Engineer: The target is an acyl-CoA thioesterase from Oceanospirillales, possibly just one domain of it.

Target sequence: MNDIEDNPRPNGQLCLQIQAMPRDTNPEGAIYSGWLVSQMDLAAAMLARRATNGRVATVSMESMAFMVPVSIGDCLGFYGEVVGQGRSSLTIRIEVWKPSREDANELCKVTDGSIVLVAIDERGRTRPIPA

Starting minibinder: DELEELLKDFNIVKDEEKGKLRGKESLEVRGGIIDIYLTKTKKSLKVVVYKYDDDDDDDDPKLLFDMRKYNPEDDDDDLVSVLRFVKRLISNFR

Co-folded model of the target and the binder:
Amino acid sequence: MNDIEDNPRPNGQLCLQIQAMPRDTNPEGAIYSGWLVSQMDLAAAMLARRATNGRVATVSMESMAFMVPVSIGDCLGFYGEVVGQGRSSLTIRIEVWKPSREDANELCKVTDGSIVLVAIDERGRTRPIPA
Amino acid sequence: DELEELLKDFNIVKDEEKGKLRGKESLEVRGGIIDIYLTKTKKSLKVVVYKYDDDDDDDDPKLLFDMRKYNPEDDDDDLVSVLRFVKRLISNFR
């Protein structure tokens, strides 16, 4: 039943894979949280554009807890899954994972979050999501 | 200093209690009011943003942004990066 305790793995599909670079870090080499949040937003938007066949705008990002530090050189994977849909909105869960420091074949979770995006038209007004 | 400008943009007042940066401010936007709460101590950085909609009867606020970082670095650059993102997110309601 519980294969999670041996090799935890990401939920969702890989949307974005980025290596943390010096310009994305503070002077001590730790990644800026605002940058990481921005990449989570980008990953959600990429998935949402495909799912809605068009433009989207982010309206909320919640439940993000950053317990695992990210350093220069870490290879970050952003995994996304549509977990809810309204008439014009999508709820997407984004998980961020990186290789374990002790075993590069193992992944450890950096954070996750729930992002709500709305489909918009060329004027930025809310539009219904195509069936 | 960029942090100071961002704090002014959000009308956040620094609480000078030891080791803490606290702020709370209400901003009027299209469709309601946005409240911003942040707390930074040596043990955590927490940023929470709520929106109260005009067309609802003083019901529950909507959570727009909610993050917590444990054991944050002892500098302001990380907070600046988060507030820059929050400013962009809030602009969707102006």

Analyst: Every structure and outcome here is a computed prediction, with no laboratory measurement behind it.

Engineer: What does L64E+S81Y do to the binder?

Analyst: It is predicted to be strongly deleterious. In the starting design, L64 on strand 5 makes a backbone hydrogen bond with target M61, while S81 on helix 2 rests against target Y32 and hydrogen-bonds to the G34 backbone. The mutant has no reliable pose. Tyrosine may crowd that spot, but either mutation could be responsible.

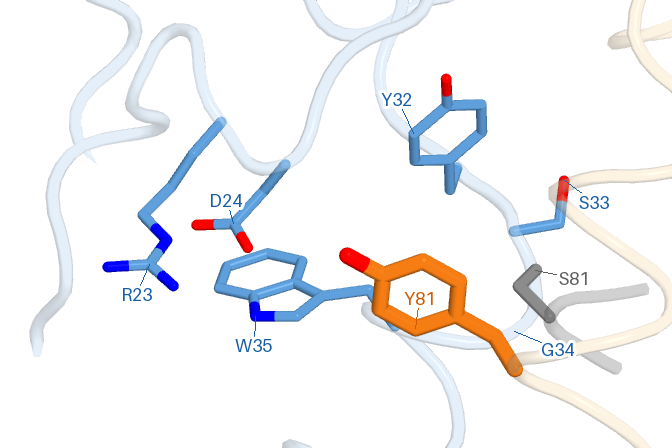
S81Y near target Y32, S33, G34 and W35, with the old side chain gray, the new one orange and target residues blue. Here and below, any dashes link polar atoms that lie close in one sampled model; a bond that most other predictions lack is treated as absent in the text.

Engineer: And M67L+S81I?

Analyst: That pair is predicted to be neutral, so the start remains the working design. On strand 5, M67 lies against target M64 and F66, and leucine keeps only F66. I81 packs against target Y32 and G34 without serine's hydrogen bond. Nearby, binder K69 loses its hydrogen bond to target S33 while binder D77 gains one to Y32, so the changes may offset each other.

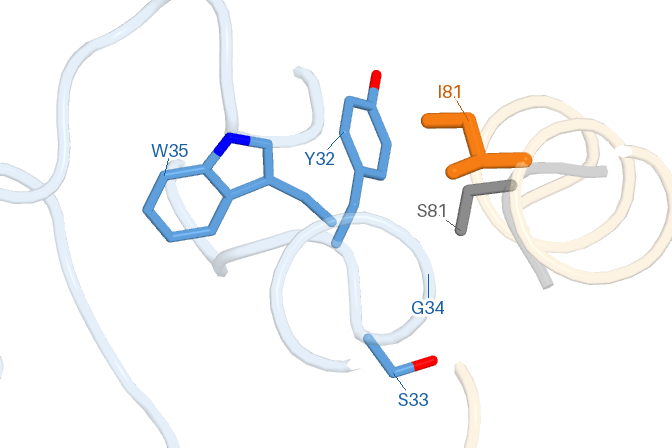
S81I with target Y32, S33, G34 and W35.

Engineer: How about S81E alone?

Analyst: The prediction is essentially unchanged. Glutamate also leans on target Y32 and G34, and binder D78 picks up a hydrogen bond to the G34 backbone. Serine's own bond there appears dispensable.

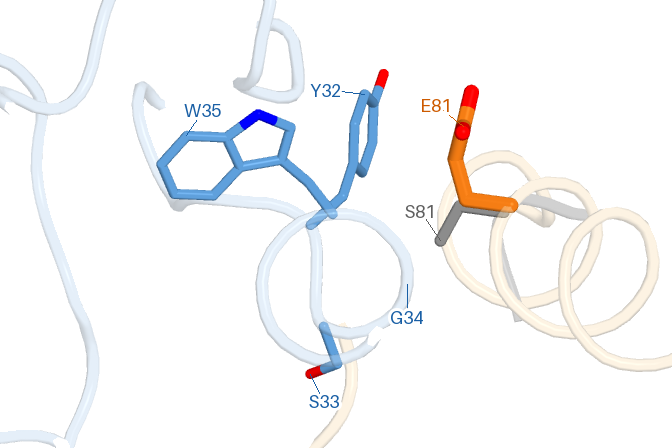
S81E beside target Y32, S33, G34 and W35.

Engineer: What happens with M67G+S81A?

Analyst: It comes out far behind in the prediction, with no dependable placement on the target. Glycine removes the side chain that covers target M64 and F66 and could loosen the strand. Since position 81 accepts quite different residues, I suspect M67G, though this pair doesn't isolate it.

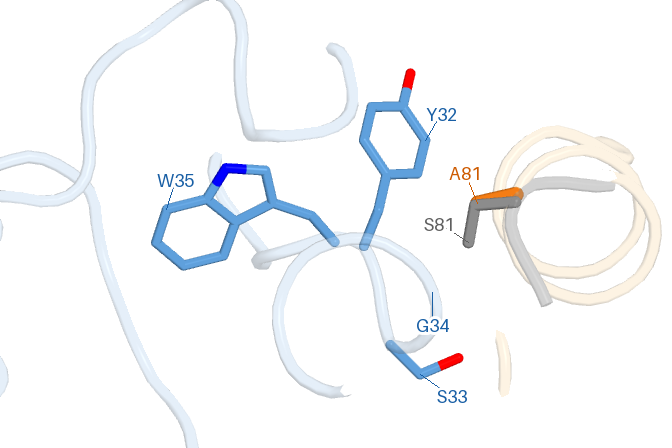
S81A near target Y32, S33, G34 and W35.

Engineer: What about R68K+N71P?

Analyst: This is a better predicted binder and becomes the working design. K68 keeps arginine's backbone hydrogen bonds to target M64 and F66, and loop position 71 has no lasting target contact before or after. The contacts don't explain the gain. Proline might stiffen the loop, but neither mutation can take the credit alone.

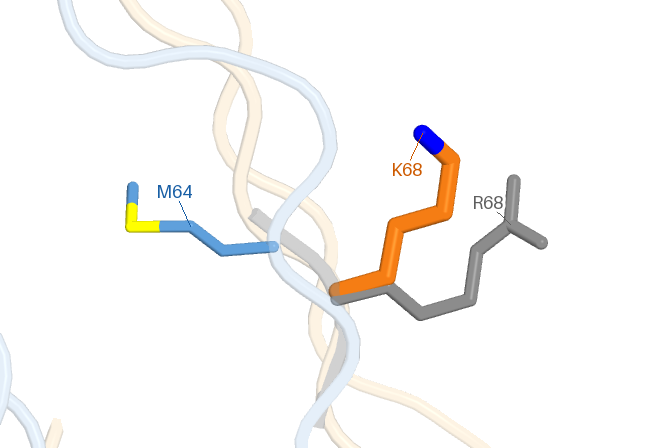
R68K with target M64.

Engineer: On that background, how does K69W fare?

Analyst: It is a much poorer predicted binder. K69, on strand 5, hydrogen-bonds to target S33 and lies along F66. Tryptophan touches S33, V37, S63 and F66 but loses the hydrogen bond. Binder L63 and D66 also come away from target E62, and binder F65 from M64, suggesting that the bulky ring displaces the strand.

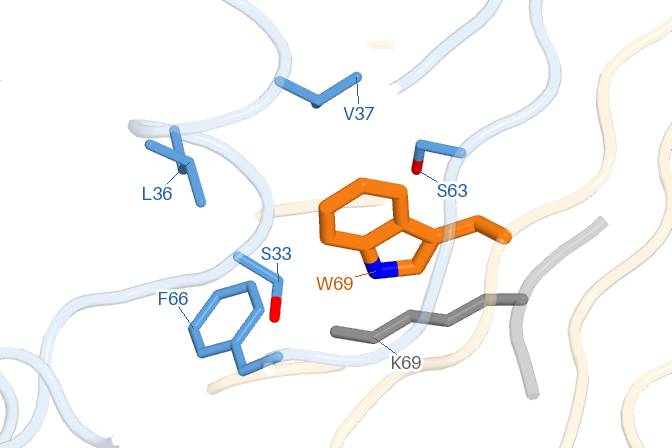
K69W among target S33, L36, V37, S63 and F66, with the old binder laid onto the new pose.

Engineer: And K69Y?

Analyst: Tyrosine comes out behind in the prediction too, though less severely. It packs against target S33 and F66 without lysine's hydrogen bond, and binder Y70 loses its backbone bond to F66. Again, a ring here seems to disturb the strand pairing.

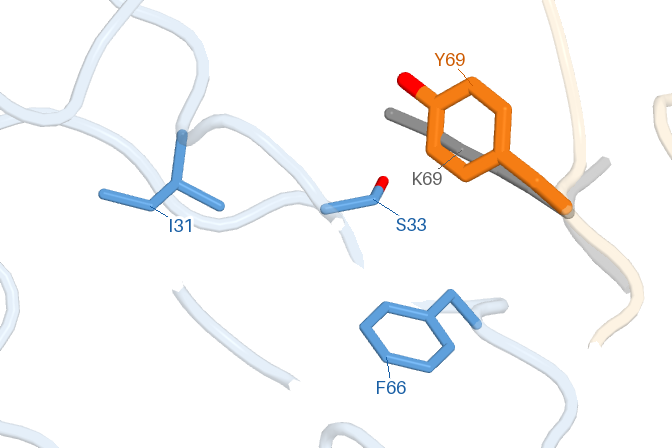
K69Y beside target I31, S33 and F66.

Engineer: What does F65M do?

Analyst: It is predicted to be neutral. On strand 5, F65 sits against target V37 and M64, and methionine retains only M64. Elsewhere, binder R88 gains a hydrogen bond to target S38. A flexible nonpolar side chain apparently serves about as well as the ring.

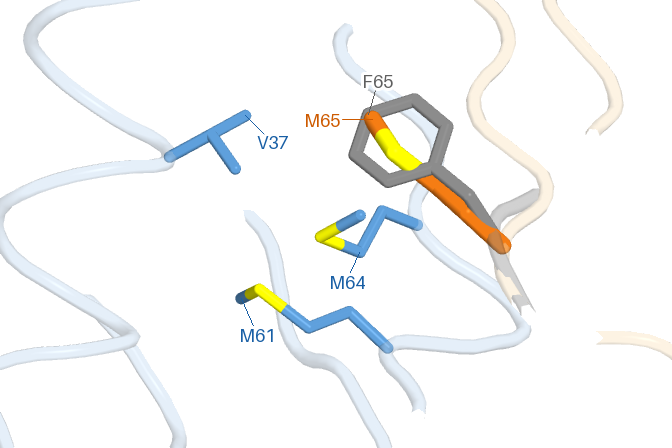
F65M with target V37, M61 and M64.

Engineer: How does E4V+P72T compare?

Analyst: It comes out level in the prediction. Position 4 in helix 1 and position 72 in a loop have no steady hold on the target in either version. Contacts shift a little elsewhere, with binder K68 meeting target A65 and binder Y70 leaving target M67.

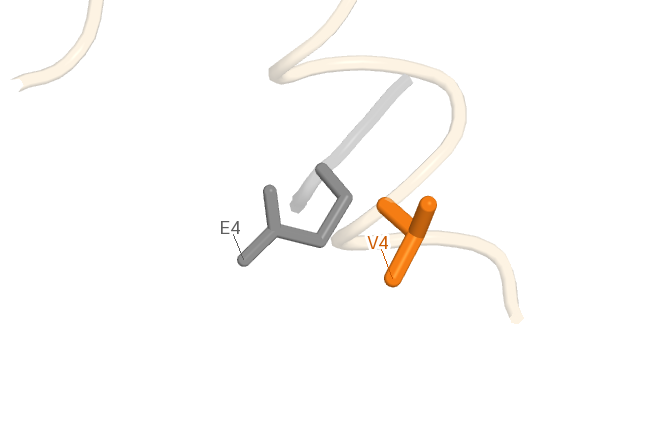
E4V, with no target residue close enough to be drawn.

Engineer: And N11P+P72T?

Analyst: Again, the predicted effect is neutral. Position 11, on strand 1, is also off the interface, and the same shifts appear at K68 and Y70. Proline could disrupt a strand, but no net cost shows here. Neither P72T mutant is carried forward.

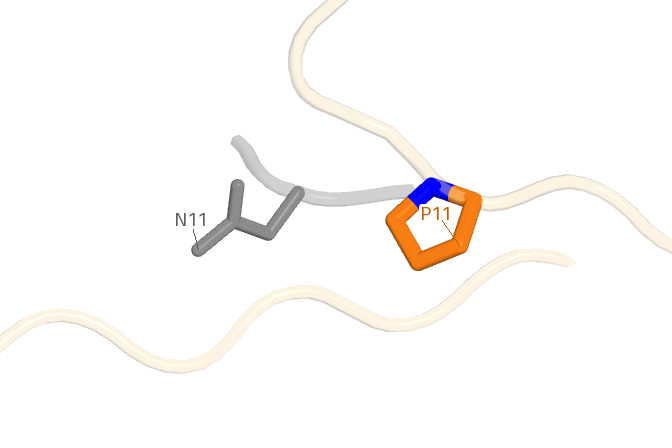
N11P, with the old binder laid onto the new pose and no target residue close enough to be drawn.

Engineer: What about M67E in the binder?

Analyst: That is predicted to be strongly deleterious. In the working design, methionine nestles against target S33, M64 and F66, whereas the mutant finds no convincing pose. Burying a negative charge against this largely nonpolar patch is probably costly.

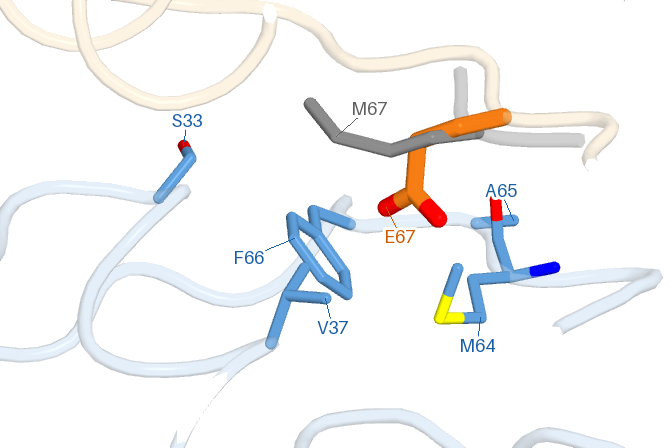
M67E near target S33, V37, M64, A65 and F66, with the mutant laid onto the earlier design's pose.

Engineer: What comes of E73Y+D77N?

Analyst: The mutant is a poorer predicted binder. Loop residue E73 only grazes target N26 and A30, and tyrosine makes no lasting contact. On helix 2, N77 rests on target Y32 just as aspartate does, while binder M67 slips off S33. Both mutations remove a negative charge, but these small contact changes don't establish a cause.

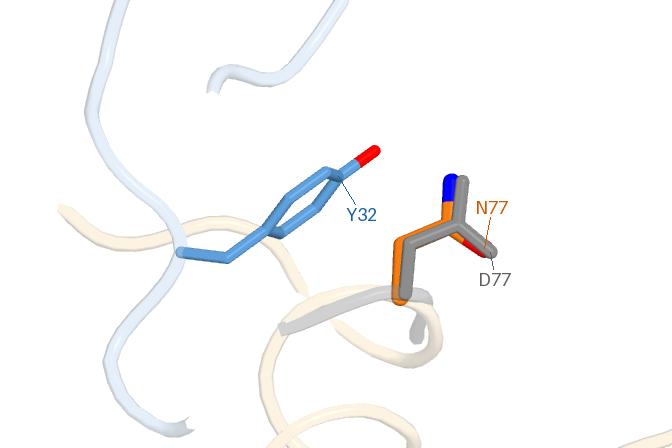
D77N with target Y32.

Engineer: How does M67N do?

Analyst: It falls far behind in the prediction, and no trustworthy pose emerges to replace methionine's packing on target S33, M64 and F66. Asparagine is uncharged, so charge alone can't explain this position. With leucine tolerated and the glycine, glutamate and asparagine mutants all far behind, I infer a need for nonpolar bulk.

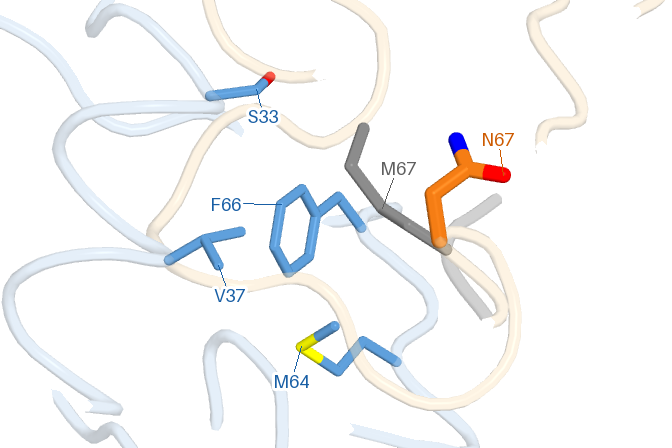
M67N near target S33, V37, M64 and F66, with the mutant laid onto the earlier design's pose.

Engineer: And K69N?

Analyst: The prediction rates it deleterious. Asparagine keeps both the hydrogen bond to target S33 and the contact with F66, so those contacts don't account for the drop. Taken with the aromatic mutants, it suggests that lysine's slender reach or positive charge matters.

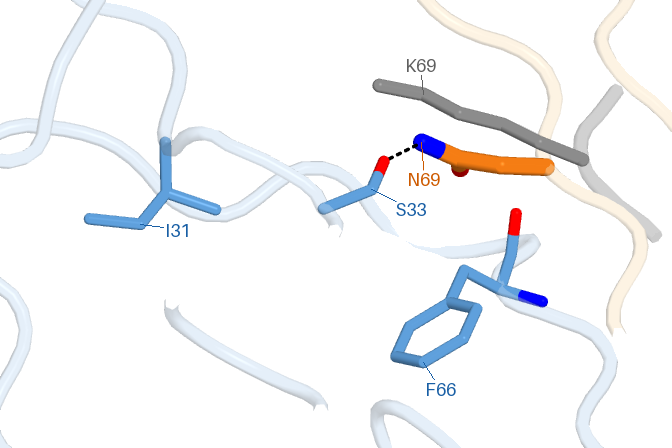
K69N beside target I31, S33 and F66.

Engineer: What does L89K do on helix 2?

Analyst: It is predicted to be beneficial, and the working design now includes it. Leucine packs against target T58, whereas lysine forms a salt bridge with target D41. With an acidic partner within reach, a complementary charge seems worth more than the lost packing.

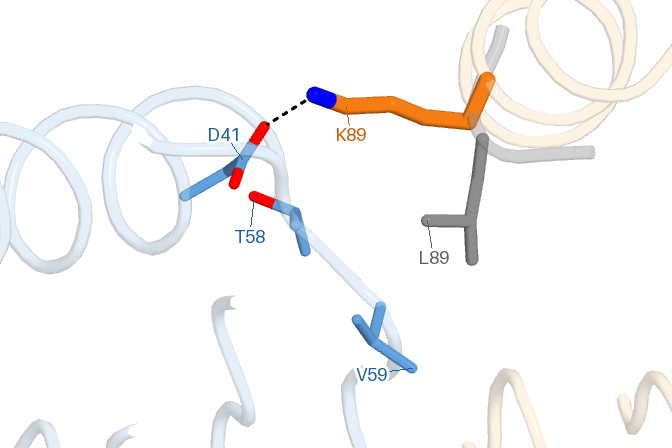
L89K with target D41, T58 and V59.

Engineer: From there, how about L64I+D78E?

Analyst: It comes out behind in the prediction. I64 keeps the backbone bond to target M61 and adds contact with S60. On helix 2, D78 hydrogen-bonds to both the backbone and side chain of target S33. Glutamate loses the backbone bond, and binder K69 loses its own bond to S33. The extra length may upset this cluster, though L64I could contribute.

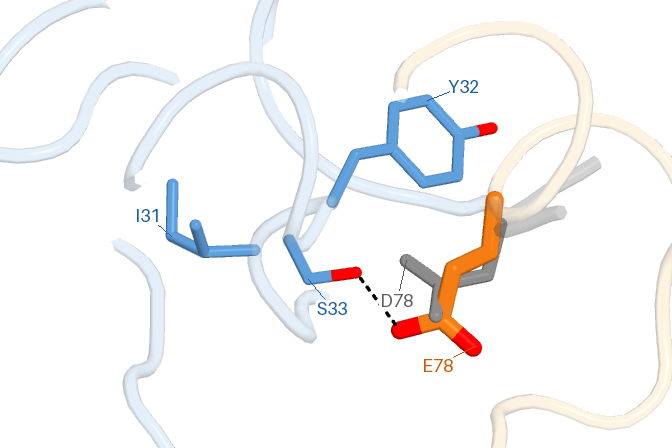
D78E near target I31, Y32 and S33.

Engineer: And D78Q by itself?

Analyst: It is also a poorer predicted binder. Glutamine bonds to the backbones of target I31 and S33 and touches Y32, but gives up the S33 side chain, and binder K69 again loses its hydrogen bond. Glutamate keeps the charge and glutamine drops it, yet both are longer, which suggests that aspartate's short reach suits this spot.

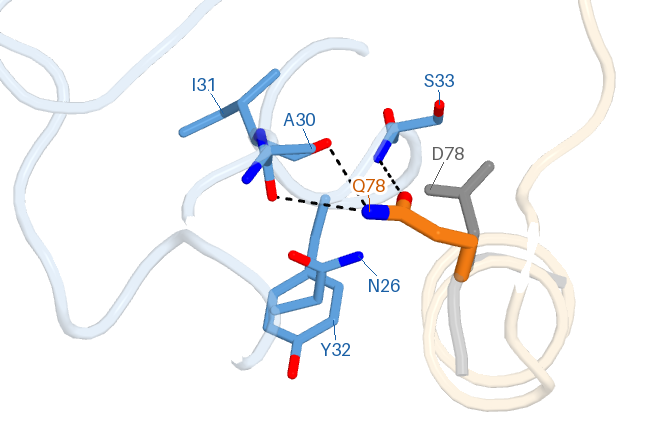
D78Q among target N26, A30, I31, Y32 and S33.

Engineer: Which design is best overall?

Analyst: The one carrying R68K+N71P+L89K, which is a better predicted binder than the start and has a confidently modelled interface.

Final sequence: DELEELLKDFNIVKDEEKGKLRGKESLEVRGGIIDIYLTKTKKSLKVVVYKYDDDDDDDDPKLLFDMKKYPPEDDDDDLVSVLRFVKRKISNFR

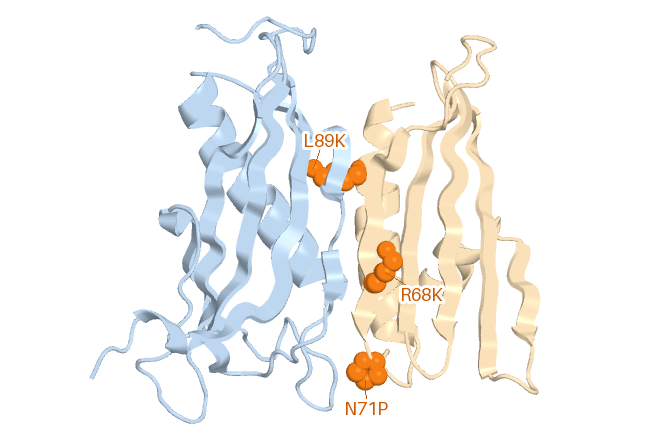
The final complex, with the target pale blue, the binder pale orange and side chains that differ from the start as orange spheres.

Engineer: So what does this target want from a binder?

Analyst: The predictions favor a strand and a helix working together. Binder positions 64, 66, 68 and 70 pair through their backbones with the target stretch from M61 to F66. Along that strand, they favor a sizeable nonpolar residue at 67, phenylalanine or methionine at 65, and lysine at 69 against target S33 and F66. K68 and P71 are supported only as a pair.

On helix 2, they favor aspartate at 78 for target S33 and lysine at 89 for target D41. F85 covers target V37, S38, D41 and M61, though it is never varied. Position 81 accepts serine, glutamate or isoleucine.

The predictions argue against polar residues and probably glycine at 67, aromatic rings or asparagine at 69, and longer side chains at 78. L64E+S81Y and E73Y+D77N are also disfavored, without a clear culprit in either pair.